How does a small protein grip a surface where acidic, basic and amide side chains crowd around a few hydrophobic ones? Burying the hydrophobic groups is favorable, but every polar group stripped of water needs a new partner. That is the problem a site on the bacterial N-acetyltransferase GCN5 poses for a 90-residue minibinder. All structures here are modeled, and all binding outcomes are predictions drawn from them, not measurements.

The target: MSYQIRPFRPADTQGVVDLIIPIQQGEFGVPVTLQDQPDLLDIENFYQRQGGFWVAEAEGRIIGSIALIRFGTAQAALRKMFVAAPWRGRAHGVGQALLETLLAQARAQGIVEITLGTVEILRAACRFYEKNGFVAVAKADLPPAYPRMAVDTLFYQLRLS

The starting binder: MKVSLEDLSPRDREAILRIPREAARLLREYLRERGGREAREEEFELHIYKVNENIYAIILYAKVEERFEPPAVAKYNARTGEWKILQVLA

Structure prediction before any mutation:
Amino acid sequence: MSYQIRPFRPADTQGVVDLIIPIQQGEFGVPVTLQDQPDLLDIENFYQRQGGFWVAEAEGRIIGSIALIRFGTAQAALRKMFVAAPWRGRAHGVGQALLETLLAQARAQGIVEITLGTVEILRAACRFYEKNGFVAVAKADLPPAYPRMAVDTLFYQLRLS
Amino acid sequence: MKVSLEDLSPRDREAILRIPREAARLLREYLRERGGREAREEEFELHIYKVNENIYAIILYAKVEERFEPPAVAKYNARTGEWKILQVLA
């Protein structure tokens, strides 16, 4: 049951790819490949330059991820939230630990608003965000500069104090 | 694997160097609908990754003063010479 949450390091790249791609292809059924997501090849510059990227590590293996990327002076998007199937649920708390780490850094960076997009079929993710104080928002009410992905059909937002 | 422009064939280098201009153009079209300033072609920093034998991924980082813009992403096929912008809106 032991895992730790820490910032991404370049040496983690393959571990992150090995976490994310099978979930996208196998569980989501989306035929995406690494060439469709070069952000995973340059996480340091893509996410950590203006936000952050954190991993959950257990026994030398990457079992979770979460990313923060700024798009405004005090606004950021939550991206790349993944947890390996065996590590999901309240028993392990990996998703919660990743989110709390991201929120602490967001506050430290002066972020007051976090926005994310998701799809309706991921009902467990929606419940998770709602439990953590995220509120559903209409597409028309999204921040103008929010980097919306075309596949997202549901949006959530959290205001930080 | 990250590669530098100097390590590319002259043909591949020339093709990849056209991408910032097209990215700036496409981003301008997108922002016209939403308002705001897009990055100009000379404001892009290119990071080039060889994904496999034929495919390069290019991340275009733009620095726009006090505005935090997500990077643009492009794919270049060295076998065909063709390229495509994947995430102009990112």

Each change is made to the binder in the working design, the best so far, beginning with this sequence.

## Y61W

Binder Y61, on strand 2, hydrogen-bonds to target D42 and the F46 backbone while resting against D42, N45 and F46. What affinity change should we expect from Y61W?

A large predicted decrease, with no reliable bound arrangement. Tryptophan is bulkier and lacks the hydroxyl, so it probably cannot reproduce tyrosine's hydrogen bonds.

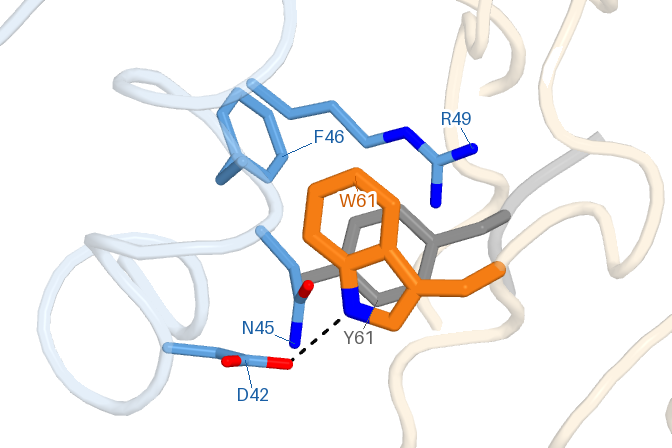
Y61W beside target D42, N45, F46 and R49, with the old side chain gray, the new one orange and target residues blue. Here and below, any dashes link polar atoms that lie close in one sampled model; the discussion ignores those that don't recur across predictions.

## Y61L/L86I

Leucine replaces the same tyrosine, and isoleucine replaces binder L86, which grazes target Q35 from strand 4. Is Y61L/L86I likely to reinforce the interaction?

No, it is predicted to undermine it badly, leaving the binder's placement uncertain. Leucine's inability to form side-chain hydrogen bonds is a plausible cause.

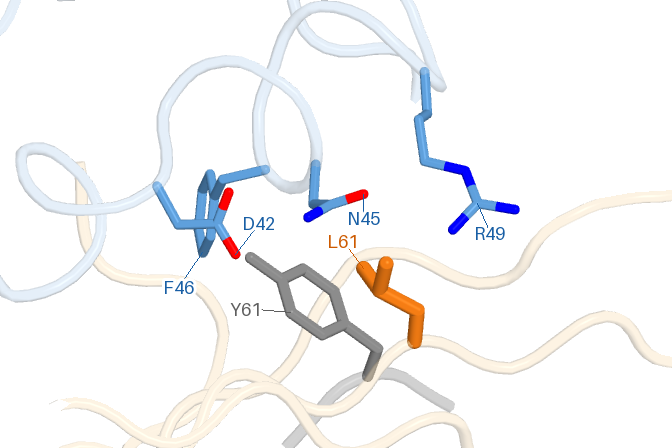
Y61L with target D42, N45, F46 and R49.

## V51N/Y61R

Binder V51, on strand 1, leans on target Q35, while Y61 bonds to target D42. Gain, loss or no change from V51N/Y61R?

A heavy predicted loss, without a dependable complex. Arginine could in principle pair with aspartate, but that apparently does not suffice here.

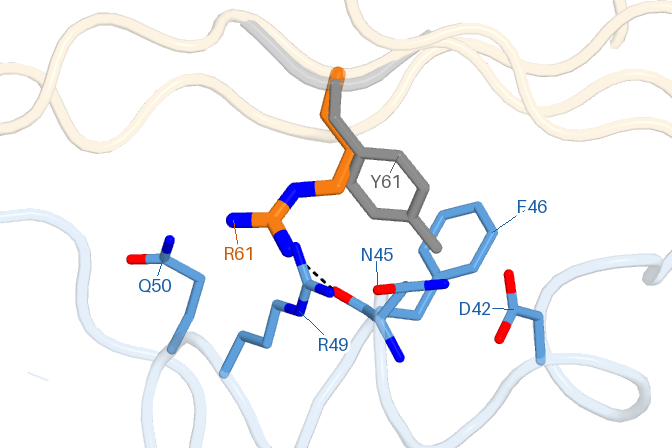
Y61R with target D42, N45, F46, R49 and Q50.

## Y61R/F68L

The same arginine now accompanies a change at binder F68, a loop residue lying against target Q50. Does Y61R/F68L weaken or strengthen the association?

It greatly weakens the modeled association, and no convincing geometry emerges. The missing tyrosine is again the common suspect.

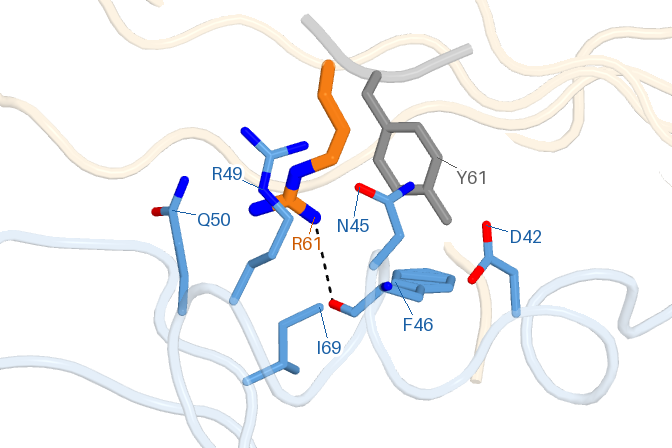
Y61R among target D42, N45, F46, R49, Q50 and I69.

## N52G/Y61L/K75R

Binder N52, on strand 1, skims target Q35, and binder K75, on strand 3, rests against it. Both change along with Y61. What does N52G/Y61L/K75R do to affinity?

It sharply lowers predicted affinity. There is no trustworthy complex to inspect, but the companion changes evidently cannot make up for losing tyrosine.

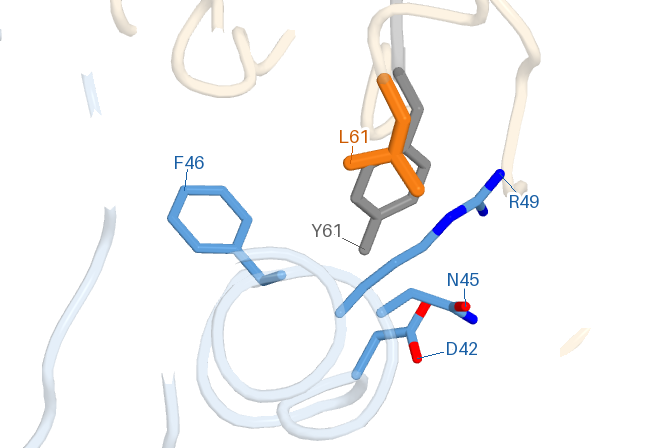
Y61L near target D42, N45, F46 and R49.

## F68S

Now only the binder's loop ring beside target Q50 changes. Is the F68S version a better binder than the working design?

No, it is predicted to be poorer. Serine only brushes target Q50, R70, F71 and G72, which suggests that this position needs bulk.

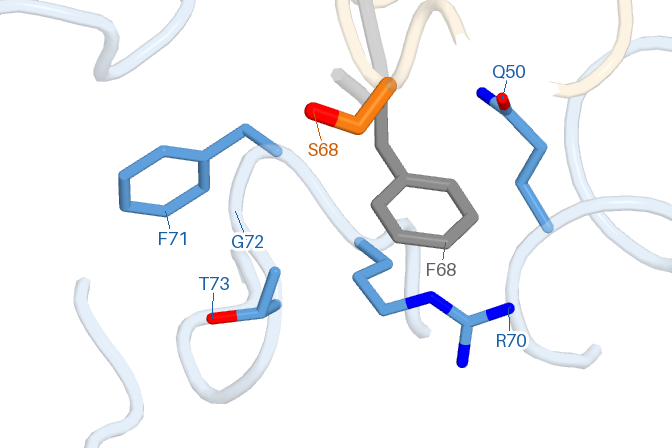
F68S with target Q50, R70, F71, G72 and T73.

## G36F

Binder G36 sits in a loop with no lasting target contact. How should affinity respond to G36F?

It is predicted to increase, and G36F enters the working design. The ring merely grazes target T73, which explains little. Elsewhere, binder R67 gains a backbone hydrogen bond to target R70, and binder E69 a salt bridge to target R49, although binder K63 brings like charge near R49. The benefit may be indirect.

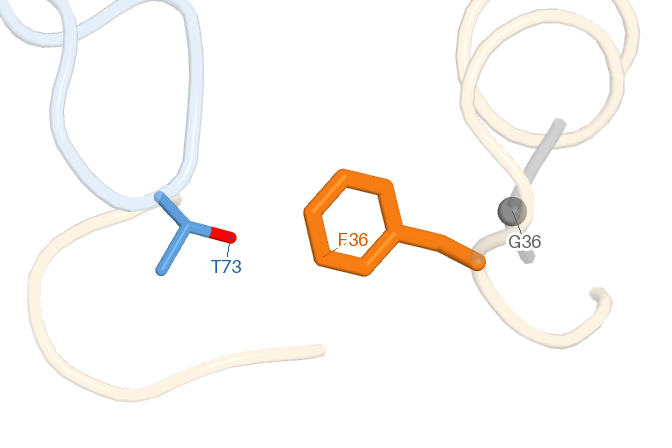
G36F near target T73, with the old binder laid onto the new pose.

## I59L/E69S/L89Q

Binder I59, on strand 2, lightly touches target P38, D42 and F46. In the binder's loops, E69 pairs with target R49 and makes a backbone hydrogen bond to Q50, while L89 covers target I69 and P147. Should I59L/E69S/L89Q reinforce the interaction?

No, the prediction is weaker binding. The binder shifts: L59 meets target P38 and D42, S69 keeps only the backbone bond, and Q89 moves to target P38. Binder H47 also loses its bond to target D42. Any of these could contribute.

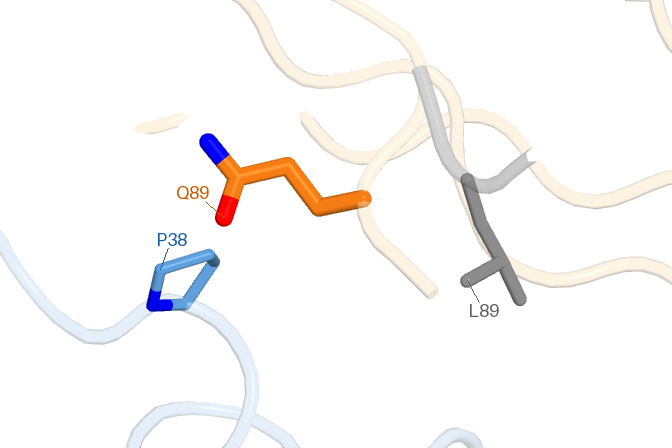
L89Q near target P38, with the old binder superimposed on the new pose.

## R67G/E69Y/V73Q

Binder loop residue R67 makes a backbone hydrogen bond to target R70 but puts two positive charges close together. Binder E69 pairs with target R49, and V73, on strand 3, contacts target P38 and F46. Gain, loss or no change from R67G/E69Y/V73Q?

A predicted gain, and all three carry forward. Glycine removes the like charge, tyrosine lies against target R49, and glutamine keeps valine's contacts while bonding to the target's D39 backbone. Binder Y30 and K75 also gain hydrogen bonds. Less repulsion and better polar pairing may both help, but the credit cannot be divided.

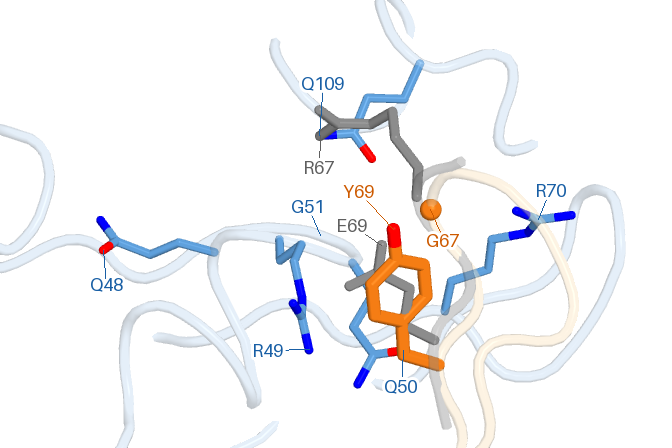
R67G/E69Y with target R49, Q50, R70 and Q109.

## P20A/E43D

Neither binder P20, in helix 1, nor binder E43, in a loop, steadily touches the target. Does P20A/E43D weaken or strengthen the association?

Neither, by prediction, so the working design stays. Both remain off the interface, which probably explains the tie, although binder K75 loses its hydrogen bond to target Q35.

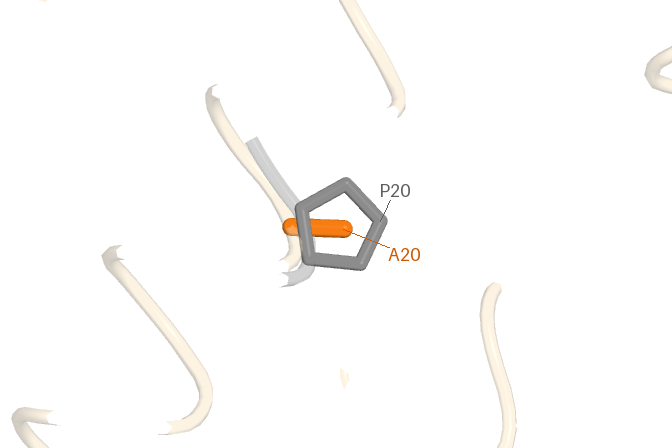
P20A, with no target residue near enough to draw.

## Y30F/E66M/K75T

Binder Y30, in helix 1, bonds to the target's A145 backbone, and loop residue E66 makes a backbone bond to target R70. Binder K75 bonds to target Q35 and forms a salt bridge with D36. What does Y30F/E66M/K75T do to affinity?

Computed affinity falls steeply. Phenylalanine skims target P144, methionine makes no lasting contact, and threonine hardly reaches target Q35. Losing these polar links together is the likely cost.

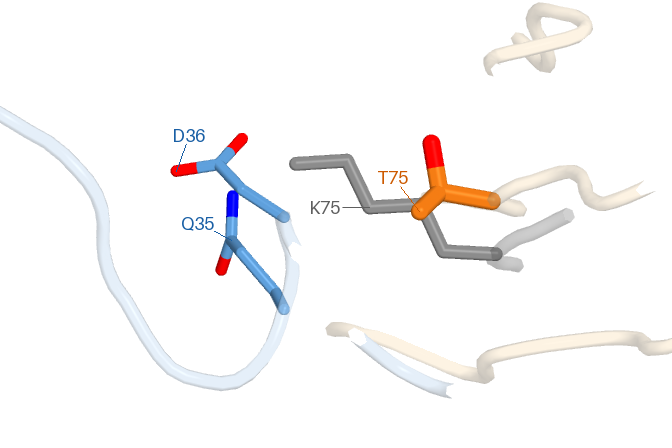
K75T with target Q35 and D36.

## Y49T

Binder Y49, on strand 1, lies against target L41 and D42, hydrogen-bonding to D42 and the L41 backbone. Does Y49T make a better binder than the working design?

No, a far poorer one is predicted. Threonine still touches target L41 but makes neither bond, presumably because its hydroxyl cannot reach as far.

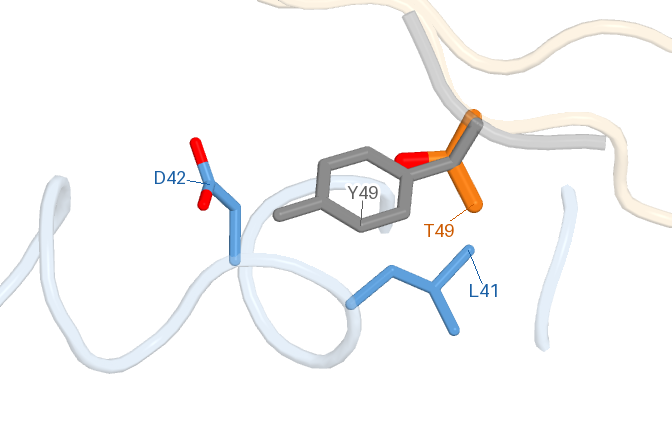
Y49T with target L41 and D42.

## Q73I

Binder Q73 rests on target P38 and F46 and bonds to the D39 backbone. What is the expected affinity change for Q73I?

A large predicted decrease. Isoleucine keeps the packing but loses the bond, and binder Y30 and Y49 lose their bonds to the target backbone too. Valine also lacked this bond, so the amide seems to help seat the binder.

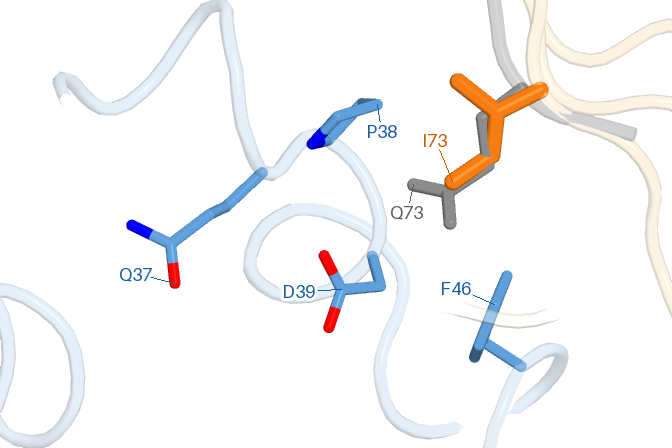
Q73I with target Q37, P38, D39 and F46.

## I59Y

Binder I59 now nestles against target P38, D42 and F46. Is I59Y likely to reinforce the interaction?

No, it severely undermines the modeled interaction. Tyrosine bonds to the target backbone at P38 and D39, but binder H47, Y61 and Q73 each lose a hydrogen bond. The larger ring probably displaces its neighbors.

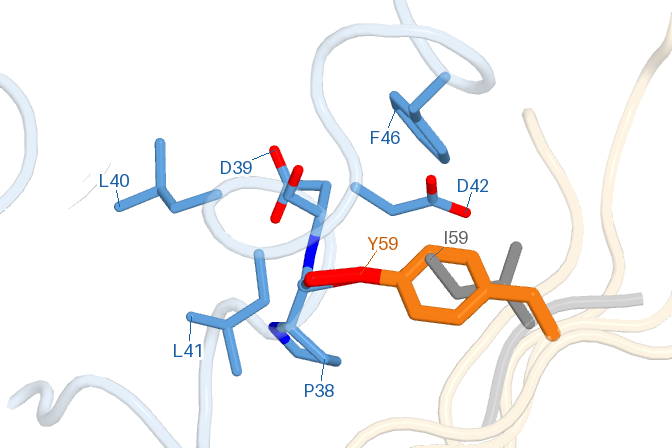
I59Y with target P38, D39, L40, L41, D42 and F46.

## E43D/L89G

Binder E43 has no steady partner, while L89, near the chain's end, rests on target P147. Gain, loss or no change from E43D/L89G?

A predicted gain, and both are kept. Binder D43 stays off the interface, G89 just brushes target P147, and binder A90 settles onto target I69, though binder Y30 and K75 lose hydrogen bonds. Glycine may let the tail fit better, but neither change is tested alone.

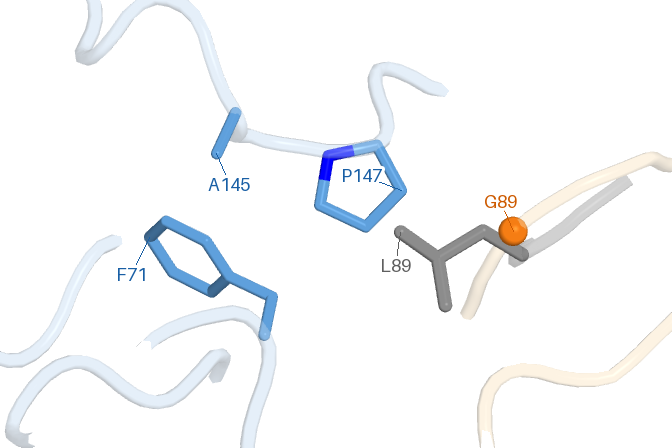
L89G with target F71, A145 and P147.

## Y30I/Y61W/L86Y

Binder Y30 now grazes target A145 and P147, Y61 still bonds to target D42 and F46, and L86 lies on target D36 and P38. Does Y30I/Y61W/L86Y weaken or strengthen the association?

It is predicted to weaken it greatly. The binder shifts, I30 loses touch, and Y86 makes only glancing contact. Binder W61 meets target N45, F46 and Q50 without tyrosine's hydrogen bonds, a likely contributor given the result for Y61W alone.

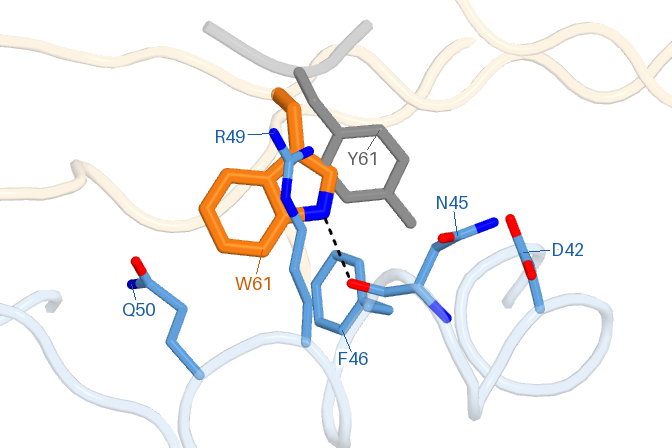
Y61W with target D42, N45, F46, R49 and Q50.

## What does this target want?

The best design carries G36F/E43D/R67G/E69Y/V73Q/L89G and is predicted to bind far better than the start: MKVSLEDLSPRDREAILRIPREAARLLREYLRERGFREAREEDFELHIYKVNENIYAIILYAKVEEGFYPPAQAKYNARTGEWKILQVGA

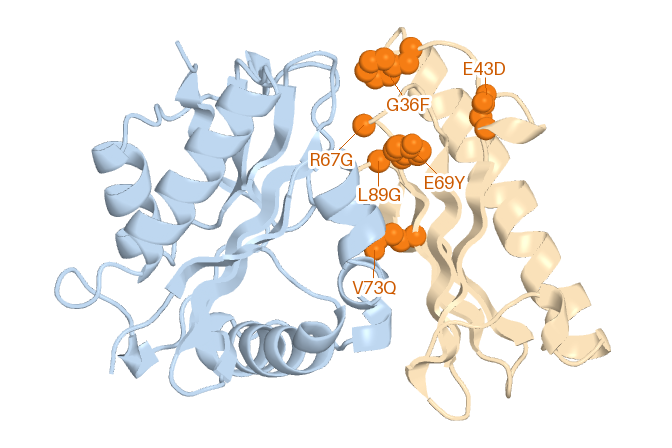
The whole final complex, target pale blue and binder pale orange, with side chains that differ from the start as orange spheres.

The predictions favor strand residues that both pack and hydrogen-bond along the target stretch from Q35 to F46. Binder Y49 and Y61 join H47 around target D42, while binder Q73 reaches the target's D39 backbone. Among them, a moderately sized hydrophobic residue, I59, covers target P38 and F46.

Around this core, the favored binder has aromatic loop residues: F36 against target G72 and A145, F68 against target R70 and F71, and Y69 along target R49. It also keeps K75 opposite target D36 and has glycine at 67 and 89, although these three positions, like 69, are tested only in combinations.

The predictions argue against replacing binder Y61, shrinking Y49 or F68, making position 73 purely hydrophobic, or crowding position 59 with tyrosine, whose new hydrogen bonds come at the expense of existing ones.